Researcher: The target is a bacterial DUF3859 domain-containing protein: MATFRRARYLVLLISLMVGNTGLATAQEETPAIEIVDWGLTSAKEVGSEVSPDTPTGLNRLVEGPVNVTRTENIHACIGTSFGVLYEASDIGDTGVLPISVVVLHPLIRTPDGRSMQKSSWPDSAVQQQRYAGWVFERDFELVSGAWTISLRDLSGKELAAKSFKVIAGNCPIS

The starting binder is: SSDEVDLEGFEILAAYVDKDGDIYLVAKGPLKAKKRLSSSDSKSSESDDVIKEYLIQLRWNGKGWDVNIYDLDLPYIK

Folding the sequences together gives this model.
């Protein structure tokens, strides 16, 4: 049997609890996320999806290898991309751990009247390498200060995080 | 949005509720079913019958469910 569903896993826990008080907590997975690289990134964009909790309302889908220049210091211009590569472990029988990608950033004011210091979208952590990142697409996103990519489980617990110093502006005119 | 969500074609592998009450479904199903639920203009050259795995977010907005679907094969970035 290659994969167990969450509902079947829960049924097993109930059966064990009937026979052995307290064993349900012993079967609980302790998932972990490790950030394995970070910095300036590039990857091939292949689409976009609605993402209501971001300044632009859109996320980009990317495919293929992600090139990383390791740094915590980001000079941000339109088109600059940065982020983290991460891997999960102990994530259960489905092989997929739902997470929230949370980016804490200085205040961004959007043209549609929102003010936000946090952007987020759901994603999944898997044992294979994944990428979570940010492309500076619009001028209102170009805010200097501390930016943190925080990978959180659905209870809000931070499983891993990486902070960057972003300095925006003084961009070459091409 | 409505108080019903049509999950026809999906096999639900797991369900979760987050701290804000949003529901997340790990599901597999054909691209045709994903396209029926998606409100975004996602383009794909793949067949409508291809089975993929998705993370489906259901967010109650007071009158109905807002549905967002994320392809598990591809990373998402802002």
């Amino acid at each position: 049997m290659a994969t167990f569903r969450r509902a079947r896993y829960l049924v097993l826990l109930i059966s064990l609890m009937v026979g052995n008080t307290g064993l349900a907590t012993a079967q609980e997975e302790t998932p972990a996320i490790e950030i394995v690289d970070w910095g300036l990134t590039s990857a091939k964009e292949v689409g976009s999806e609605v993402s209501p909790d971001t300044p632009t309302g859109l996320n980009r889908l990317v495919e293929g290898p992600v090139n990383v220049t390791r740094t915590e210091n980001i000079h941000a211009c339109i088109g600059t991309s940065f982020g983290v590569l991460y891997e999960a472990s102990d994530i259960g029988d489905t092989g997929v751990l739902p997470i929230s990608v949370v980016v804490l950033h200085p205040l961004i004011r959007t043209p549609d009247g929102r003010s936000m210091q946090k952007s987020s979208w759901p994603d999944s952590a898997v044992q294979q390498q994944r990428y979570a990142g940010w492309v500076f697409e619009r001028d209102f996103e170009l805010v200097s200060g501390a930016w943190t990519i925080s990978l959180r489980d659905l209870s809000g617990k931070e499983l891993a995080a990486k902070s960057f110093k972003v300095i925006a502006g003084n961009c070459p005119i091409s | 949005s409505s108080d019903e969500v049509d999950l026809e074609g999906f096999e639900i592998l797991a369900a979760y509720v987050d701290k804000d009450g949003d529901i997340y479904l790990v599901a597999k199903g054909p691209l045709k079913a994903k396209k029926r639920l998606s409100s975004s203009d996602s383009k794909s050259s793949e067949s409508d019958d291809v089975i993929k795995e998705y993370l489906i977010q259901l967010r109650w907005n007071g009158k109905g469910w807002d549905v967002n679907i994320y392809d598990l094969d591809l990373p998402y970035i802002k």

Modeller: All structures and effects here come from a model's assessment of the predicted interface, and none is measured.

Researcher: What's the effect on binding of valine in place of the binder's Lys19?

Modeller: Neutral, as predicted. This loop residue hydrogen-bonds to the target's Leu154 backbone to backbone, which valine can do too. Its packing merely moves from the target's Gly156 to Ser155. The starting design remains the parent, the best so far, on which the next trial builds.

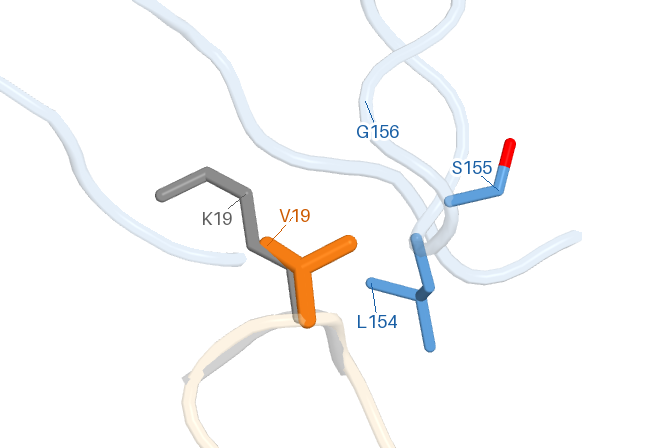
Valine in place of Lys19 near target Leu154, Ser155 and Gly156, with the old side chain gray, the new one orange and target residues blue. Only one of the repeated predictions is pictured each time, with dashes for its possible hydrogen bonds; the discussion ignores those that don't recur across predictions.

Researcher: What happens when the binder carries methionine in place of Arg59?

Modeller: Predicted binding stays level, so the parent stands. The arginine, on strand 3, forms a salt bridge with the target's Asp53, while methionine finds no lasting partner. That suggests the bridge contributes little.

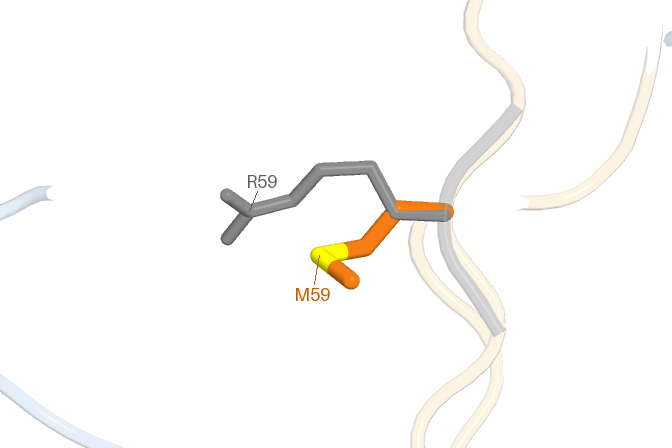
Methionine in place of Arg59, with no target residue close enough to draw.

Researcher: Is the variant with serine in place of Asn68 an improvement over the parent?

Modeller: No, it's predicted to be on par, and isn't kept. Asparagine on strand 4 only grazes the target's Val50 and Pro52, and serine grazes just Val50, so there seems little to lose here.

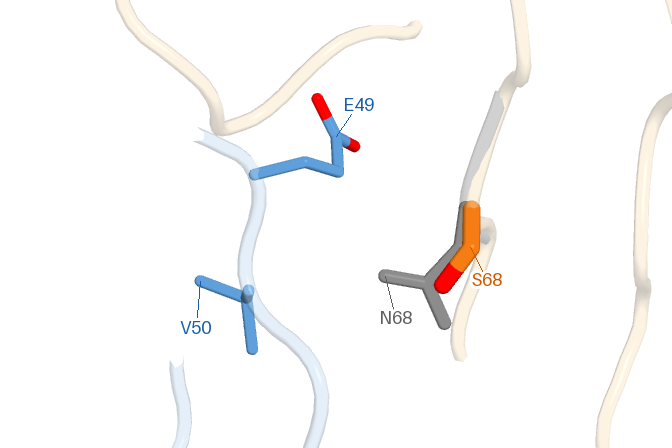
Serine in place of Asn68, near target Glu49 and Val50.

Researcher: Suppose the binder had lysine in place of Glu53. What would happen to binding?

Modeller: It would be expected to improve. Glutamate on strand 3 hardly reaches the target's Val96, whereas lysine hydrogen-bonds to the backbone of the target's Thr94. Its long side chain ends in an amino group that can donate to a carbonyl, as a carboxylate cannot, which may explain the gain. This variant becomes the parent.

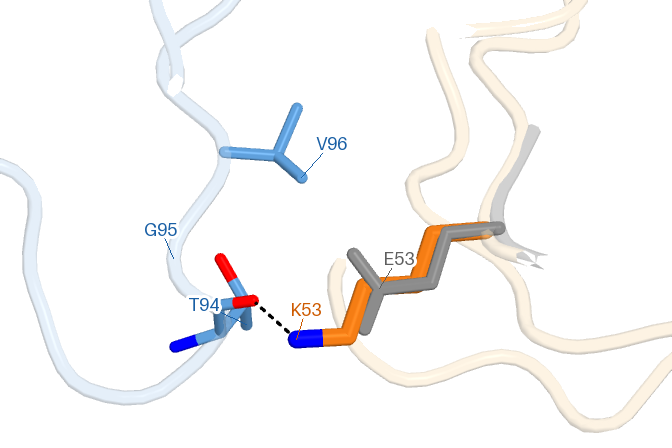
Lysine in place of Glu53, near target Thr94, Gly95 and Val96.

Researcher: Is this binder improved by glutamine in place of Lys78?

Modeller: It appears not; predicted binding worsens greatly. Lys78 ends strand 5, where it lies against the target's Thr54, Trp121 and Trp134 and forms salt bridges with Glu137 and Glu141.

With glutamine the pose shifts. Residue 78 now meets the target's Arg60, Val62 and Tyr131, the partners of binder Ile77 in the parent, and binder Tyr76 takes over Pro75's backbone bond to target Val62. The strand seems to slip by one residue, so I infer that lysine helps hold it in register in this parent. Lys78 stays.

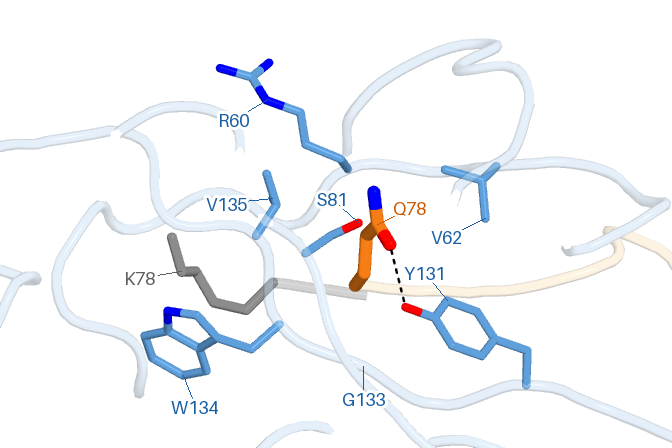
Glutamine in place of Lys78, with target residues including Arg60, Val62, Tyr131, Gly133 and Val135.

Researcher: Does isoleucine in place of Asp73 make this a weaker binder?

Modeller: Yes, weaker in the prediction, so aspartate stays. Both residues only brush the target's Arg130 from their loop. Elsewhere, binder Leu55 loses target Asp123, while binder Leu7 and Pro75 gain contacts with target Tyr9 and Arg130. These changes don't clearly explain the decline.

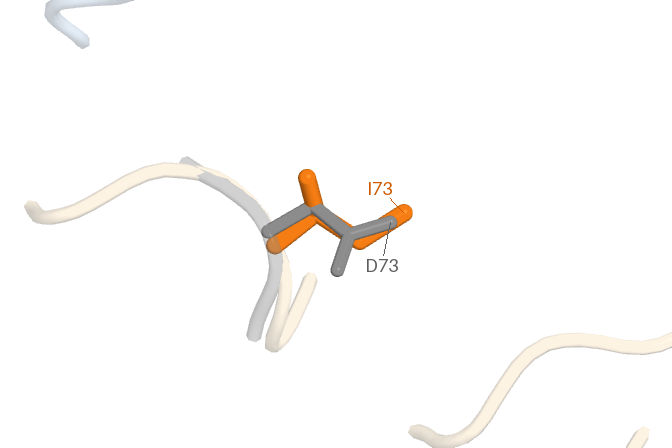
Isoleucine in place of Asp73, with no target residue near enough to show.

Researcher: What's the effect of tryptophan in place of the binder's Tyr16?

Modeller: Negative, as modelled. Either ring on strand 1 rests against the target's Pro98 and Leu154. With tryptophan, though, binder Lys53 loses its bond to target Thr94, and binder Leu55 and Ile77 lose their packing with target Pro98 and Arg60. The larger ring may disturb how this particular parent sits. Tyrosine is retained.

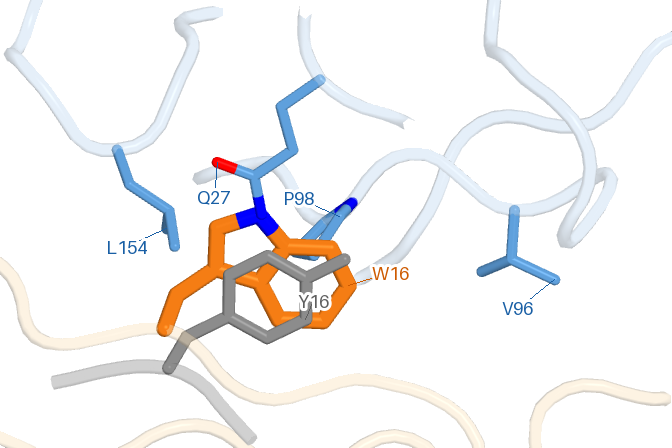
Tryptophan in place of Tyr16, near target Gln27, Val96, Pro98 and Leu154.

Researcher: What happens when the binder carries serine in place of Lys53?

Modeller: Binding is predicted to deteriorate. Serine loses the backbone bond to the target's Thr94 and makes no stable contact instead. It can donate a hydrogen bond but is probably too short. Together with glutamate, this suggests that the position needs both reach and a donor. The parent keeps lysine.

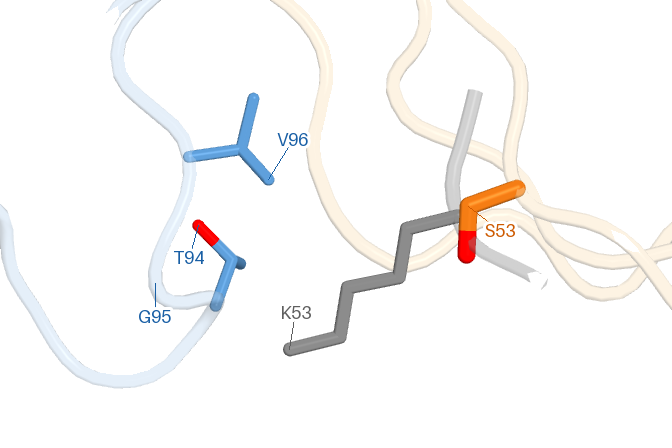
Serine in place of Lys53, near target Thr94, Gly95 and Val96.

Researcher: Is the variant with phenylalanine in place of Pro75 an improvement over the parent?

Modeller: Yes, a large predicted improvement, and it becomes the parent. Proline on strand 5 touches the target's Val62 and Tyr131 and pairs with the Val62 backbone. Phenylalanine preserves all that and extends to the target's Glu63, Val66 and Arg130. Its broad ring plausibly covers nonpolar surface that proline leaves open, including the carbon stems of the charged side chains. Binder Lys78 also gains target Pro55, although binder Leu74 and Tyr76 give up target Glu63 and Glu49.

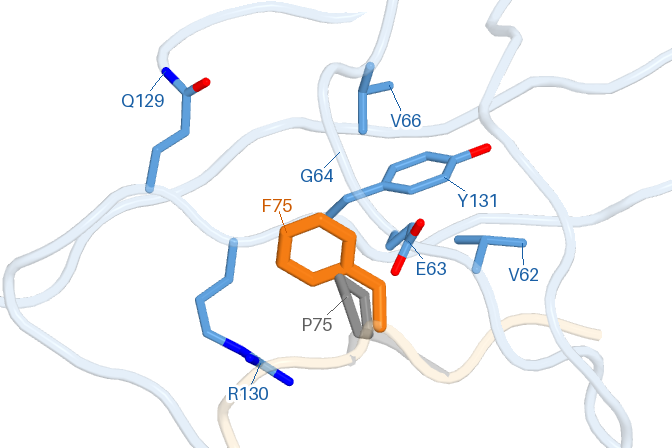
Phenylalanine in place of Pro75, with target residues including Val62, Glu63, Val66, Arg130 and Tyr131.

Researcher: Suppose valine were put in place of the binder's Leu72. What would happen?

Modeller: Binding would likely improve, by the prediction, and valine is carried forward. Both loop residues sit against the target's Val96 and Ser124 and bond through their backbone to its Arg130. Binder Ser40 gains a hydrogen bond to target Glu49. A shorter, branched side chain might suit the loop better, but the local contacts don't reveal why it helps.

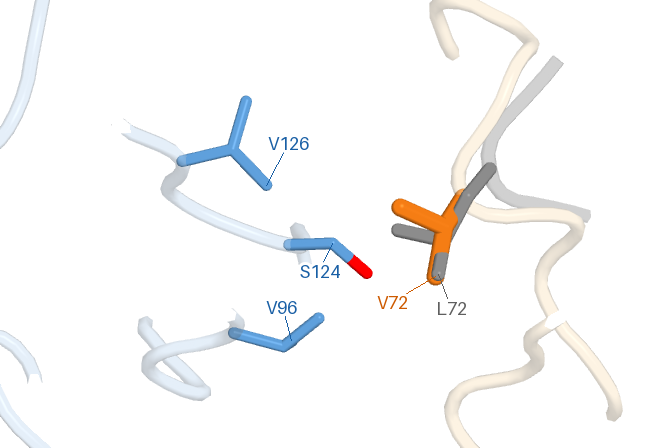
Valine in place of Leu72, near target Val96, Ser124 and Val126.

Researcher: Is the binder improved by tyrosine in place of Lys34 together with tyrosine in place of Ser42?

Modeller: It appears so from the prediction, and both enter the parent. On helix 1, position 34 trades a salt bridge with target Glu49 for a glancing touch on Leu61. In the loop, position 42 goes from skimming target Glu49 to lying against the hydrophobic Val46 and Leu61, good partners for a ring.

Among other changes, binder Asp41 gains a bond to the backbone of target Ser48, while binder Ser40 loses its bond to Glu49. Tyr42 has the more obvious contacts, but neither substitution is tried alone, so the credit belongs to the pair.

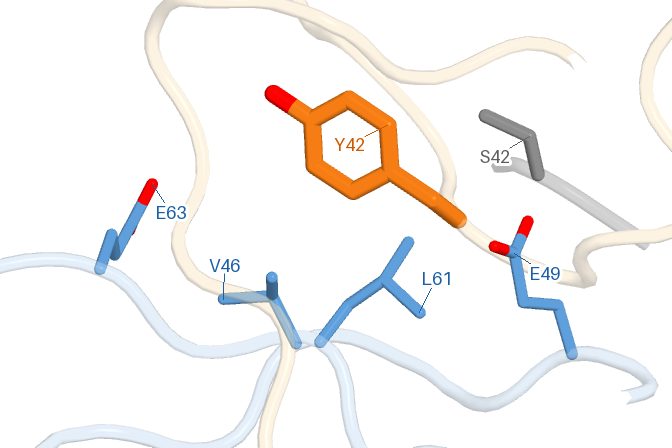
Tyrosine in place of Ser42, near target Val46, Glu49, Leu61 and Glu63.

Researcher: On this parent, does tryptophan in place of Tyr16 make a weaker binder?

Modeller: No, computed binding is about unchanged. The ring again meets the target's Pro98 and Leu154, and binder Tyr24 now reaches Pro98 too. The earlier losses don't recur, perhaps because the intervening substitutions steady the interface. With no gain, tyrosine stays.

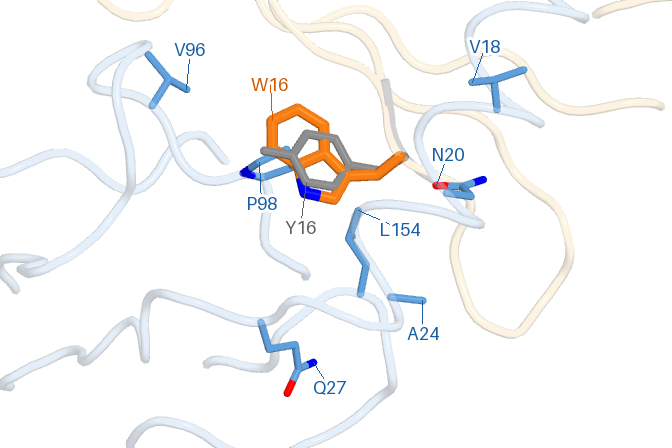
Tryptophan in place of Tyr16, with target residues including Gln27, Val96, Pro98 and Leu154.

Researcher: What's the effect of lysine in place of the binder's Ile77?

Modeller: Neutral, in the model. Like isoleucine, lysine on strand 5 pairs with the backbone of target Arg60 and lies along Val62, Tyr131 and Gly133. It adds a salt bridge to target Glu45 and a hydrogen bond to Ser81, but the bond to target Asn59 goes, as does binder Tyr76's bond to target Trp121. Gains and losses may cancel, and the parent is unchanged.

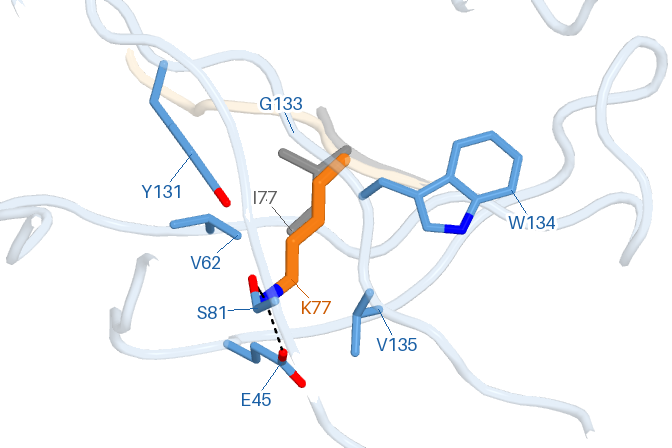
Lysine in place of Ile77, with target residues including Glu45, Val62, Ser81 and Tyr131.

Researcher: What happens when the binder carries glutamine in place of Ile77?

Modeller: Binding is expected to stay level, so isoleucine remains. Glutamine keeps the backbone pairing with target Arg60 and similar packing, and hydrogen-bonds to target Ser81 and Tyr131. Since all three residues fare alike, their shared backbone bond and packing probably matter more than the tip of the side chain.

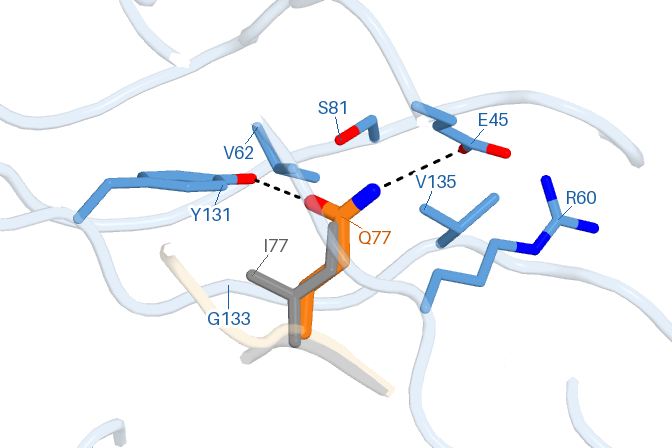
Glutamine in place of Ile77, with target residues including Arg60, Val62, Ser81 and Tyr131.

Researcher: Is the variant with tyrosine in place of Phe75 an improvement over the parent?

Modeller: No, it's modelled as on par. The ring keeps the same partners, and its hydroxyl adds a bond to the backbone of target Gln129. That bond may only repay the cost of taking the hydroxyl out of water. Phenylalanine stays.

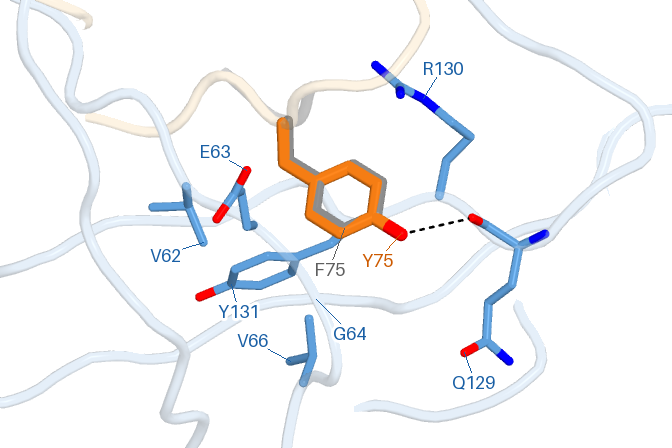
Tyrosine in place of Phe75, with target residues including Val62, Val66, Gln129, Arg130 and Tyr131.

Researcher: Does glutamine in place of Lys78 make the current parent a weaker binder?

Modeller: No, predicted binding is about the same, and the parent keeps lysine. Glutamine loses the salt bridges but stays against the target's Trp121 and Trp134, retains backbone bonds to Gly133 and Val135, and hydrogen-bonds to Thr54 and Thr56. The slip of the earlier trial is absent. Phe75 may now hold the strand in register, though positions 34, 42 and 72 have also changed.

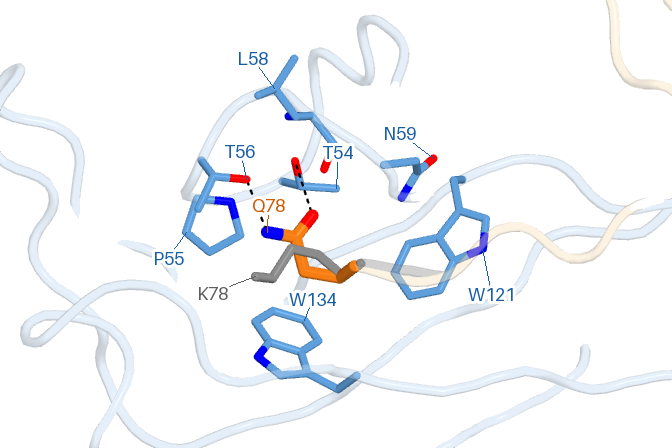
Glutamine in place of Lys78, with target residues including Thr54, Thr56, Trp121 and Trp134.

Researcher: Which design ranks best overall?

Modeller: The one with Tyr34, Tyr42, Lys53, Val72 and Phe75. It ranks far above the start in predicted binding, with a confidently modelled interface: SSDEVDLEGFEILAAYVDKDGDIYLVAKGPLKAYKRLSSSDYKSSESDDVIKKYLIQLRWNGKGWDVNIYDVDLFYIK

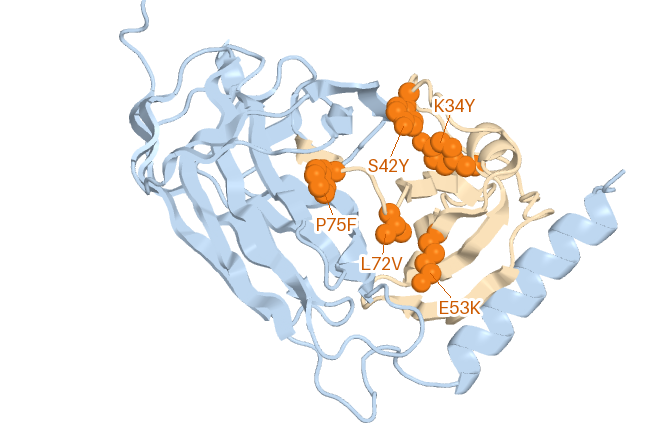
The whole final complex, with the target pale blue, the binder pale orange and side chains that differ from the start as orange spheres.

Researcher: What does this target want from a binder?

Modeller: The predictions favor a strand at binder positions 75 to 78 that bonds to the backbone of target Arg60, Val62, Gly133 and Val135. Position 75 does best with an aromatic ring, either phenylalanine or tyrosine, while 77 accepts isoleucine, lysine or glutamine. Lysine is the safer choice at 78, beside the target's tryptophans and glutamates.

Beyond that strand, they favor a long donor at binder position 53 for target Thr94, valine over leucine at binder position 72, and the tyrosines at 34 and 42 as a pair. Binder Tyr16 and Tyr24 supply rings for the target's nonpolar Pro98, Pro122 and Leu154.

They argue against glutamate or serine at binder position 53, isoleucine at 73 and proline at 75. Tryptophan at 16 and glutamine at 78 hurt in one parent and are merely tolerated in a better one, so each substitution needs judging in the design that will carry it.